# Minibinder design against a bacterial non-specific serine/threonine protein kinase

Target sequence: MSLAAGTRLGSYEVVALLGAGGMGEVYRAHDTRLGRQVAIKILPDPFALDPERLARFEREAHVLASLNHPNIAAIYGLEETDGVRALVLELVEGPTLADRIAEGAIPLAEALLAARQIADALGTAHEQGIIHRDLKPANIKLRPDGTVKTP

Starting binder: MSERAKELLEVAEEYIEVLIERRGRRFKRYDSNGGDDPDDRKEYLELLIRVIDDFMELVRDLATNDDDSEDEIDEIEDLRRRFTKRAKELFEN

All structures and effects on binding here were computed, so they are plausible estimates rather than measurements.

## Both binder helices and the target's 126–131 segment

The first candidate carried Leu47→Arg and Asp61→Ala, and its predicted affinity was higher. Binder Arg47 kept the leucine's contact with target Ile131 and added a salt bridge to target Glu60, despite lying near the target's like-charged Arg133. Position 61 only grazed target Ile101 and Pro137, before and after. The salt bridge may explain the gain, though neither mutation was tested alone. This candidate became the parent, the design on which further mutations were made.

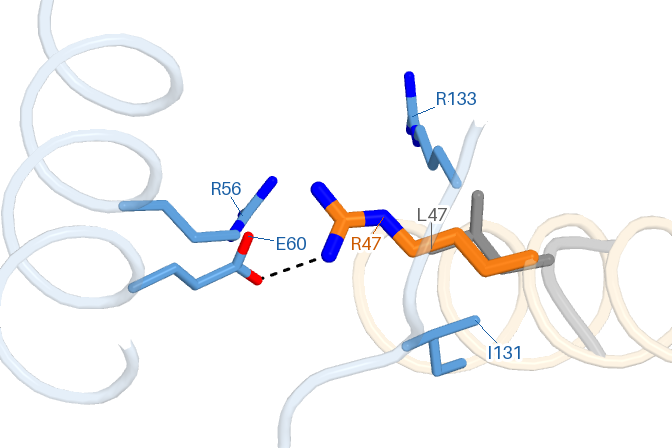
Leu47→Arg near target Arg56, Glu60, Ile131 and Arg133, with the old side chain gray, the new one orange and target residues blue. In every panel, a dashed line is a polar contact in that particular model; the text goes by what most predictions agree on, which may be fewer bonds.

Arg4→Asp with Leu58→Ala was predicted to diminish binding sharply, and the model could not place the binder reliably. In the parent, Arg4 had hydrogen-bonded to the backbone of target Ile106 and lain against Leu108, while binder Leu58 touched target Ile118, Pro137 and Ile140. Both replacements were probably too short to maintain these contacts.

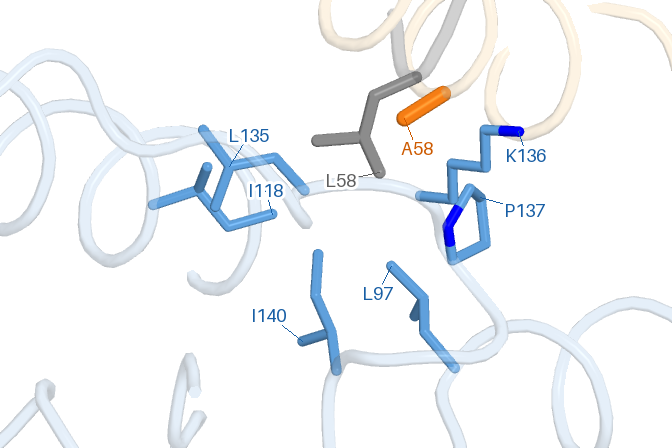
Leu58→Ala beside target Ile118, Pro137 and Ile140.

Arg26→Leu and Tyr44→Ser together were predicted to be harmless, though no improvement, and the parent stayed. Binder position 26 lost its hydrogen bonds to the backbone of target His126 and Glu127, and position 44 still only brushed target Ile131. Those bonds seemed dispensable, unless a new contact between binder Asp54 and target Leu135 compensated.

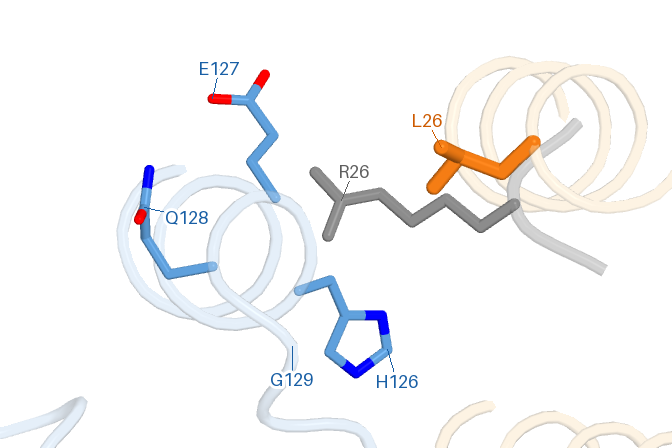
Arg26→Leu near target His126 and Glu127.

Computed binding also held about level with Tyr15→Glu, Leu19→Ile and Ala61→Leu, which were not kept. Binder Glu15 retained target Ala119 but lost Leu122, while binder Ile19 moved from target His126 to Ala119 and Leu122, perhaps filling in for the tyrosine. Even as leucine, position 61 hardly reached the target.

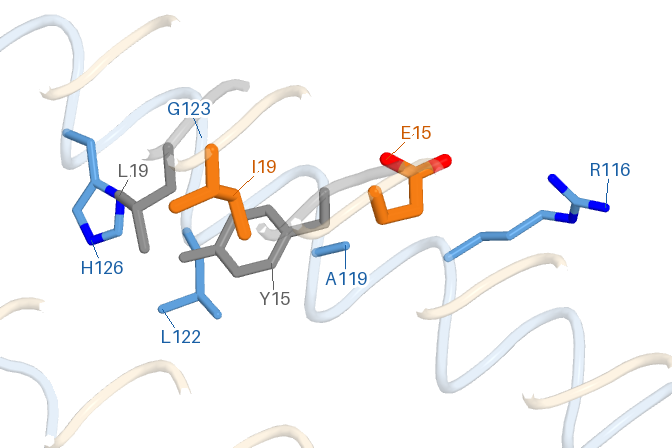
Leu19→Ile and Tyr15→Glu facing target Ala119, Leu122 and His126.

## The target's 105–116 stretch

With Leu8→Thr, Val11→Glu, Glu14→Phe and Leu62→Lys, computed binding went down steeply and no dependable binding mode emerged. The parent's Leu8 had rested on target Ala111 and Leu112, its Val11 on Ala115 and Arg116, and its Leu62 on Leu97, Ala111 and Ala115. Its Glu14 had scarcely met the target. Putting polar or charged groups on this largely nonpolar surface was the likely cost.

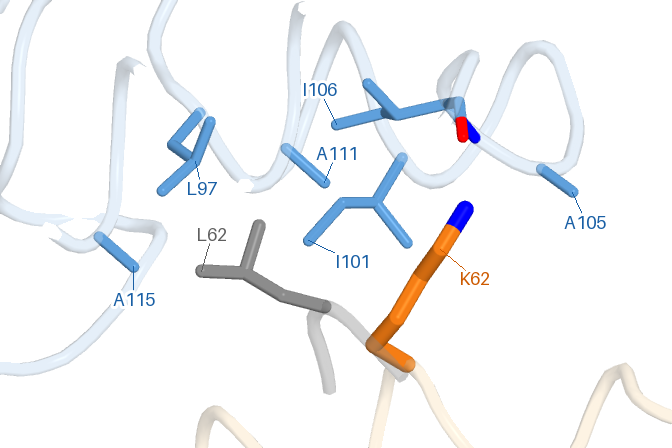
Leu62→Lys, overlaid on the parent's pose, near target Leu97, Ala111 and Ala115.

Arg4→Tyr plus Asn65→Phe was predicted to be very harmful, leaving the binder's position uncertain. The parent's Arg4 had engaged target Ile106 and Leu108, and its loop residue Asn65 had touched target Ala105. Either aromatic ring might have been hard to accommodate, and this pair could not show which.

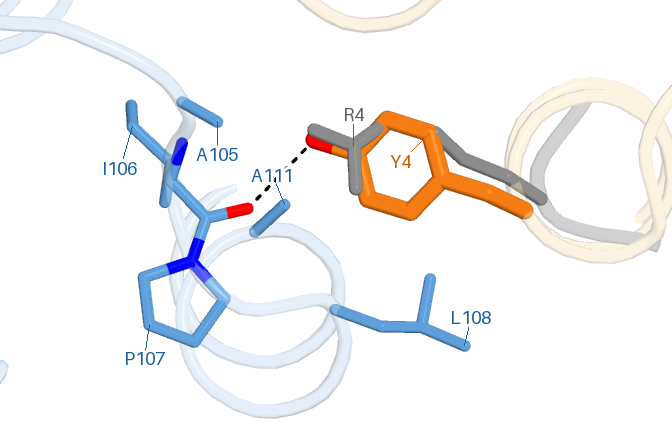
Arg4→Tyr beside target Ala105, Ile106 and Leu108.

Predicted affinity was far lower for Glu7→Trp with Val11→Glu, again without a credible complex. Binder Glu7 had lain against target Leu112. Target Arg116 might seem a partner for Glu11, but both candidates with that mutation fared badly, suggesting that valine's nonpolar contact mattered more.

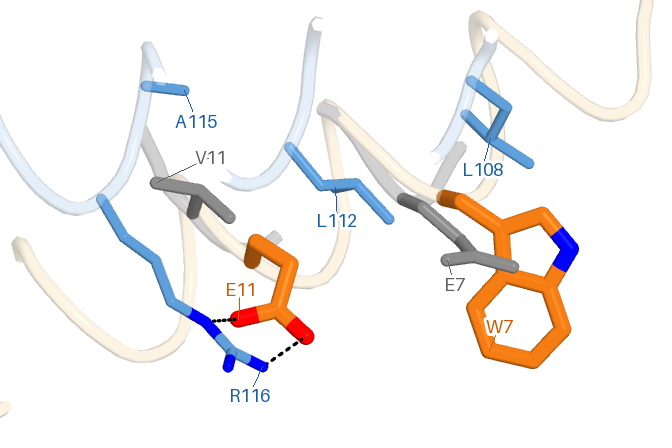
Val11→Glu and Glu7→Trp facing target Leu112, Ala115 and Arg116.

The combination of Glu7→Val, Glu43→Asp and Leu62→Tyr was predicted to impair binding severely, and its placement was unreliable. Shortening binder Glu43 may have broken its salt bridge to target Arg56, and valine may have altered the contact with target Leu112. Tyrosine may also have been too large for the space leucine occupied by target Leu97, Ala111 and Ala115.

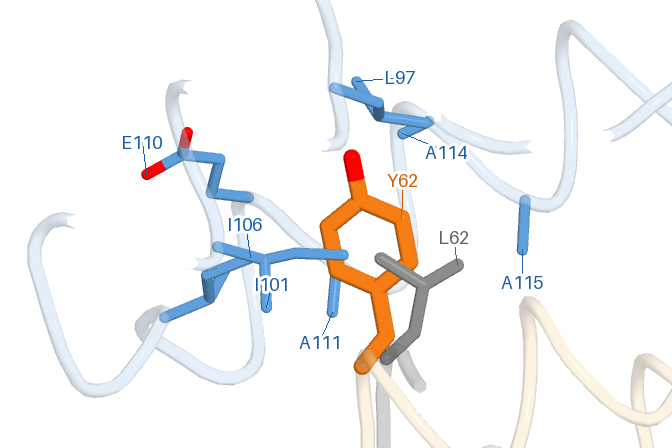
Leu62→Tyr among target Leu97, Ala111 and Ala115.

Arg4→Tyr, Tyr15→Glu and Asn65→Pro were predicted to boost binding, and this candidate became the parent. Binder Tyr4 kept the hydrogen bond to the backbone of target Ile106 and spread across Ala105, Ile106 and Leu108. Binder Glu15 gave up target Leu122 but formed a salt bridge with Arg116, and binder Pro65 preserved the contact with target Ala105. Since tyrosine fitted here, suspicion for the earlier setback with Arg4→Tyr shifted to Phe65.

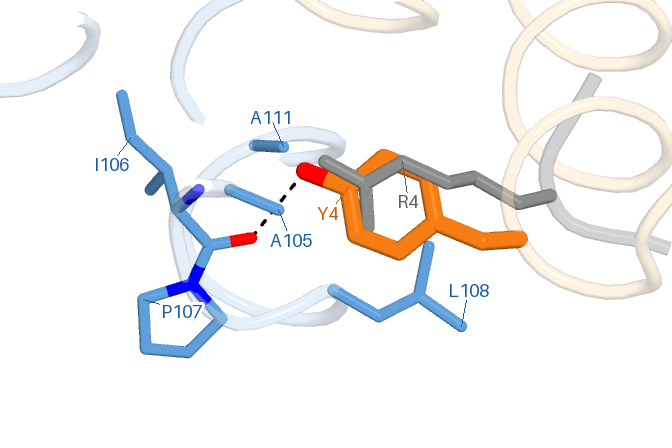
Arg4→Tyr against target Ala105, Ile106 and Leu108.

## The target's 118–140 surface

Computed binding went down greatly with Arg22→Ile, Arg23→Leu, Arg26→Glu and Arg47→Glu, and the model settled on no clear arrangement. The parent's Arg22 had formed a salt bridge with target Glu127, and the other three arginines had hydrogen-bonded to the target backbone at His126, Glu127 and Gly129. The replacement side chains could not donate such bonds, and the new negative charge probably suited the area around Glu127 poorly.

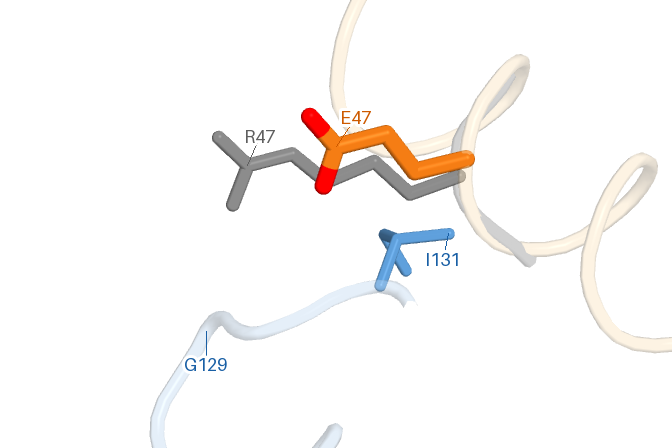
Arg47→Glu, overlaid on the parent's pose, near target Gly129 and Ile131.

Val18→Arg with Asp54→Thr was predicted to be helpful, and both were carried forward. Binder Asp54 had only skimmed target His132 and Leu135, whereas Thr54 packed against Leu122 and Leu135, which plausibly preferred a methyl group to a charge. Binder position 18 went from no consistent contact to sitting near the like-charged target Arg116, which did not explain a gain.

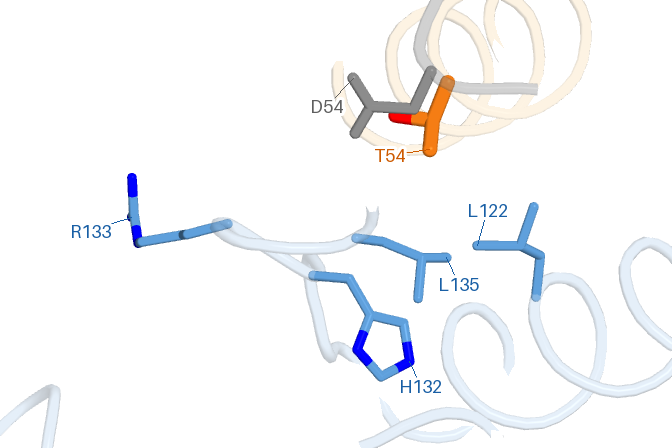
Asp54→Thr beside target Leu122 and Leu135.

Val11→Ala, Tyr44→Phe and Leu58→Ala gave much lower predicted affinity and no trustworthy pose. The parent's Val11 had touched target Leu112 and Arg116, its Tyr44 had met His126, and its Leu58 had filled a patch including Ile118, Leu135 and Ile140. The alanines probably left gaps, consistent with the earlier candidate containing Leu58→Ala.

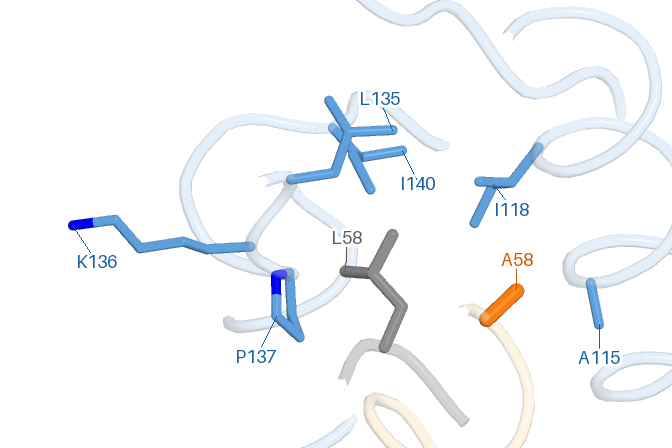
Leu58→Ala facing target Ile118, Leu135, Pro137 and Ile140.

## The target's 97–116 region and neighboring contacts

Leu62→Phe and Pro65→Phe were predicted to diminish binding greatly. Yet binder Phe62 kept target Leu97 and added Ile106, Ala111 and Ala114, while binder Phe65 kept target Ala105 and added Ile101 and Gly104. The contacts did not explain the drop, although crowding was possible, and Phe65 had appeared in a poor candidate before.

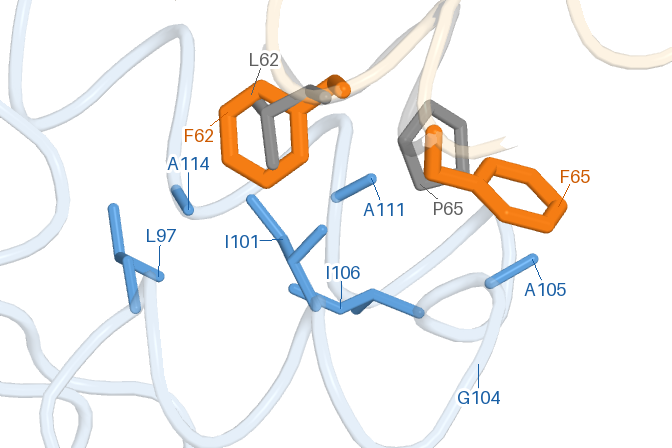
Leu62→Phe and Pro65→Phe near target Leu97, Ile101, Ala105 and Ala111.

Val11→Tyr, Glu15→Trp and Leu48→Asn were predicted to be strongly harmful. Binder Tyr11 shifted from target Leu112 toward Ala115 and Ala119, and both Glu14 and position 15 of the binder lost their salt bridges to target Arg116. Binder position 48 still touched and hydrogen-bonded to target His126. The large rings may have disrupted the charge pairing around Arg116.

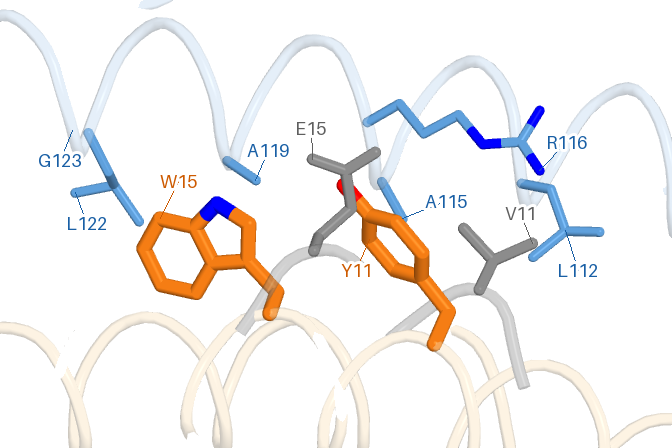
Val11→Tyr and Glu15→Trp facing target Leu112, Arg116 and Ala119.

Computed binding went far down with Tyr4→His, Leu8→Ile, Arg23→Tyr and Arg26→Gly. Binder His4 kept only target Leu108, losing Ala105 and the hydrogen bond to Ile106, although binder Ile8 added target Leu108 and Ala111. Binder Tyr23 held on to target His126 but lost Gly123 and the Glu127 salt bridge, and position 26 had little contact to lose. The losses at binder positions 4 and 23 were both possible causes.

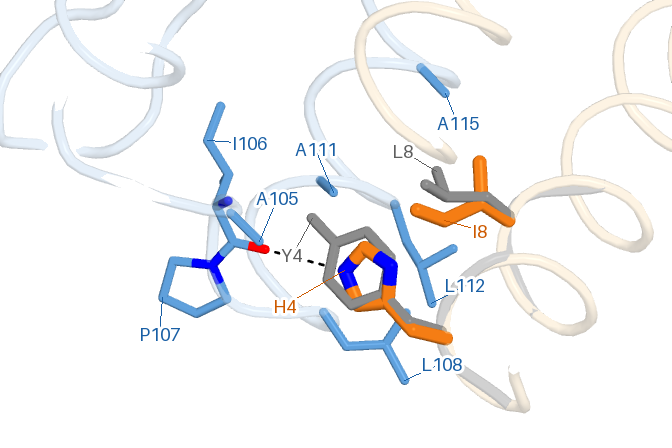
Tyr4→His and Leu8→Ile near target Ile106, Leu108, Ala111 and Leu112.

Tyr4→Asn with Tyr44→His was predicted to impair binding markedly. Like histidine before it, binder Asn4 reached only target Leu108, and binder His44 drifted off target His126. Serine had been tolerated at position 44 in an earlier parent, so the short side chain at position 4 was the likelier cause.

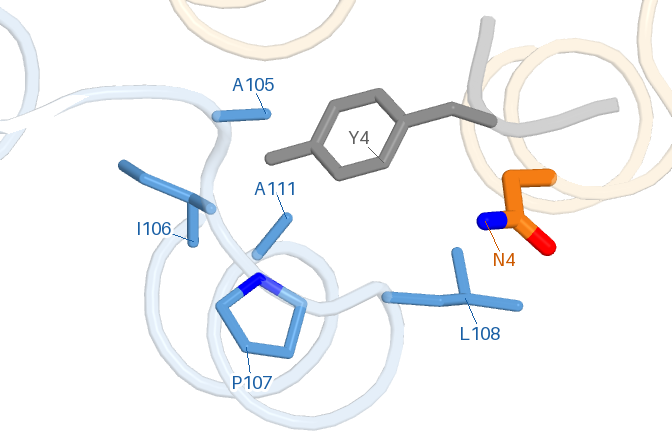
Tyr4→Asn beside target Ala105, Ile106 and Leu108.

Glu7→Ala, Arg23→Ala, Tyr30→Arg and Leu58→Ile were predicted to improve binding, and all were kept. Binder Ala7 still touched target Leu108, and binder Ile58 retained target Ile118, Leu135 and Ile140 while releasing Lys136 and Pro137. Binder Ala23 shed nearly all the arginine's contacts, which suggested they were not essential, and position 30 stayed off the target. Binder Leu19 and Leu62 newly reached target Gly123 and Ile101, respectively, but the contacts offered no clear reason for the gain.

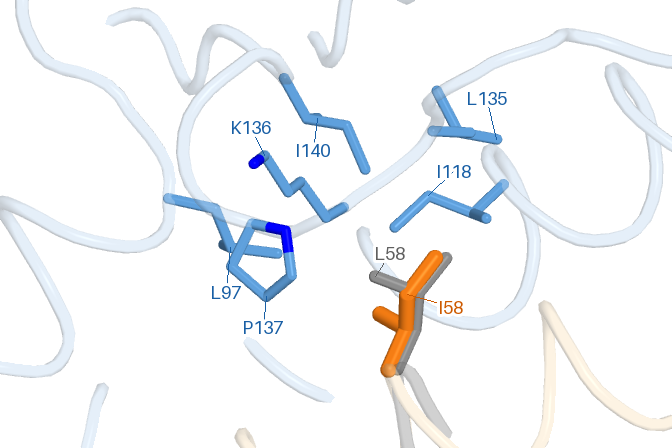
Leu58→Ile against target Ile118, Leu135 and Ile140.

## The whole interface

That candidate was the best overall, with a confidently modelled interface and far higher predicted affinity than the starting binder.

Final binder: MSEYAKALLEVAEEEIERLIERAGRRFKRRDSNGGDDPDDRKEYLERLIRVIDTFMEIVRALATPDDDSEDEIDEIEDLRRRFTKRAKELFEN

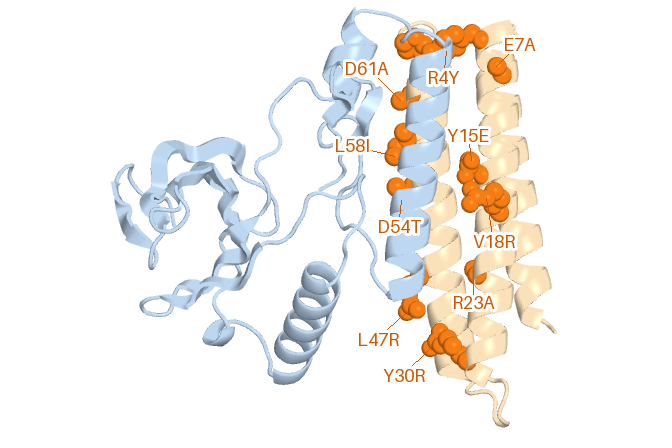
The final complex, with the target pale blue, the binder pale orange and side chains that differ from the start as orange spheres.

The predictions favored a nonpolar core of moderately sized binder side chains: Leu8 and Val11 by target Leu112, Thr54 and Phe55 by Leu122, leucine or isoleucine at 58 by Ile118 and Ile140, and Leu62 by Leu97. At binder position 4 they favored a long side chain, tyrosine in the best design, that covered target Leu108 and hydrogen-bonded to the Ile106 backbone. Compact Pro65 suited target Ala105. Around the core, they favored binder Glu14 and Glu15 opposite target Arg116, binder Arg22 opposite target Glu127, and binder Arg47 along target Gly129 and Ile131.

Because mutations came in groups, the warnings are inferences. The predictions argued against short side chains at binder position 4, alanine at 58, charge or a large size change at 11, lysine or aromatic rings at 62, phenylalanine at 65, and stripping away the arginines facing the target's 126–131 segment all at once.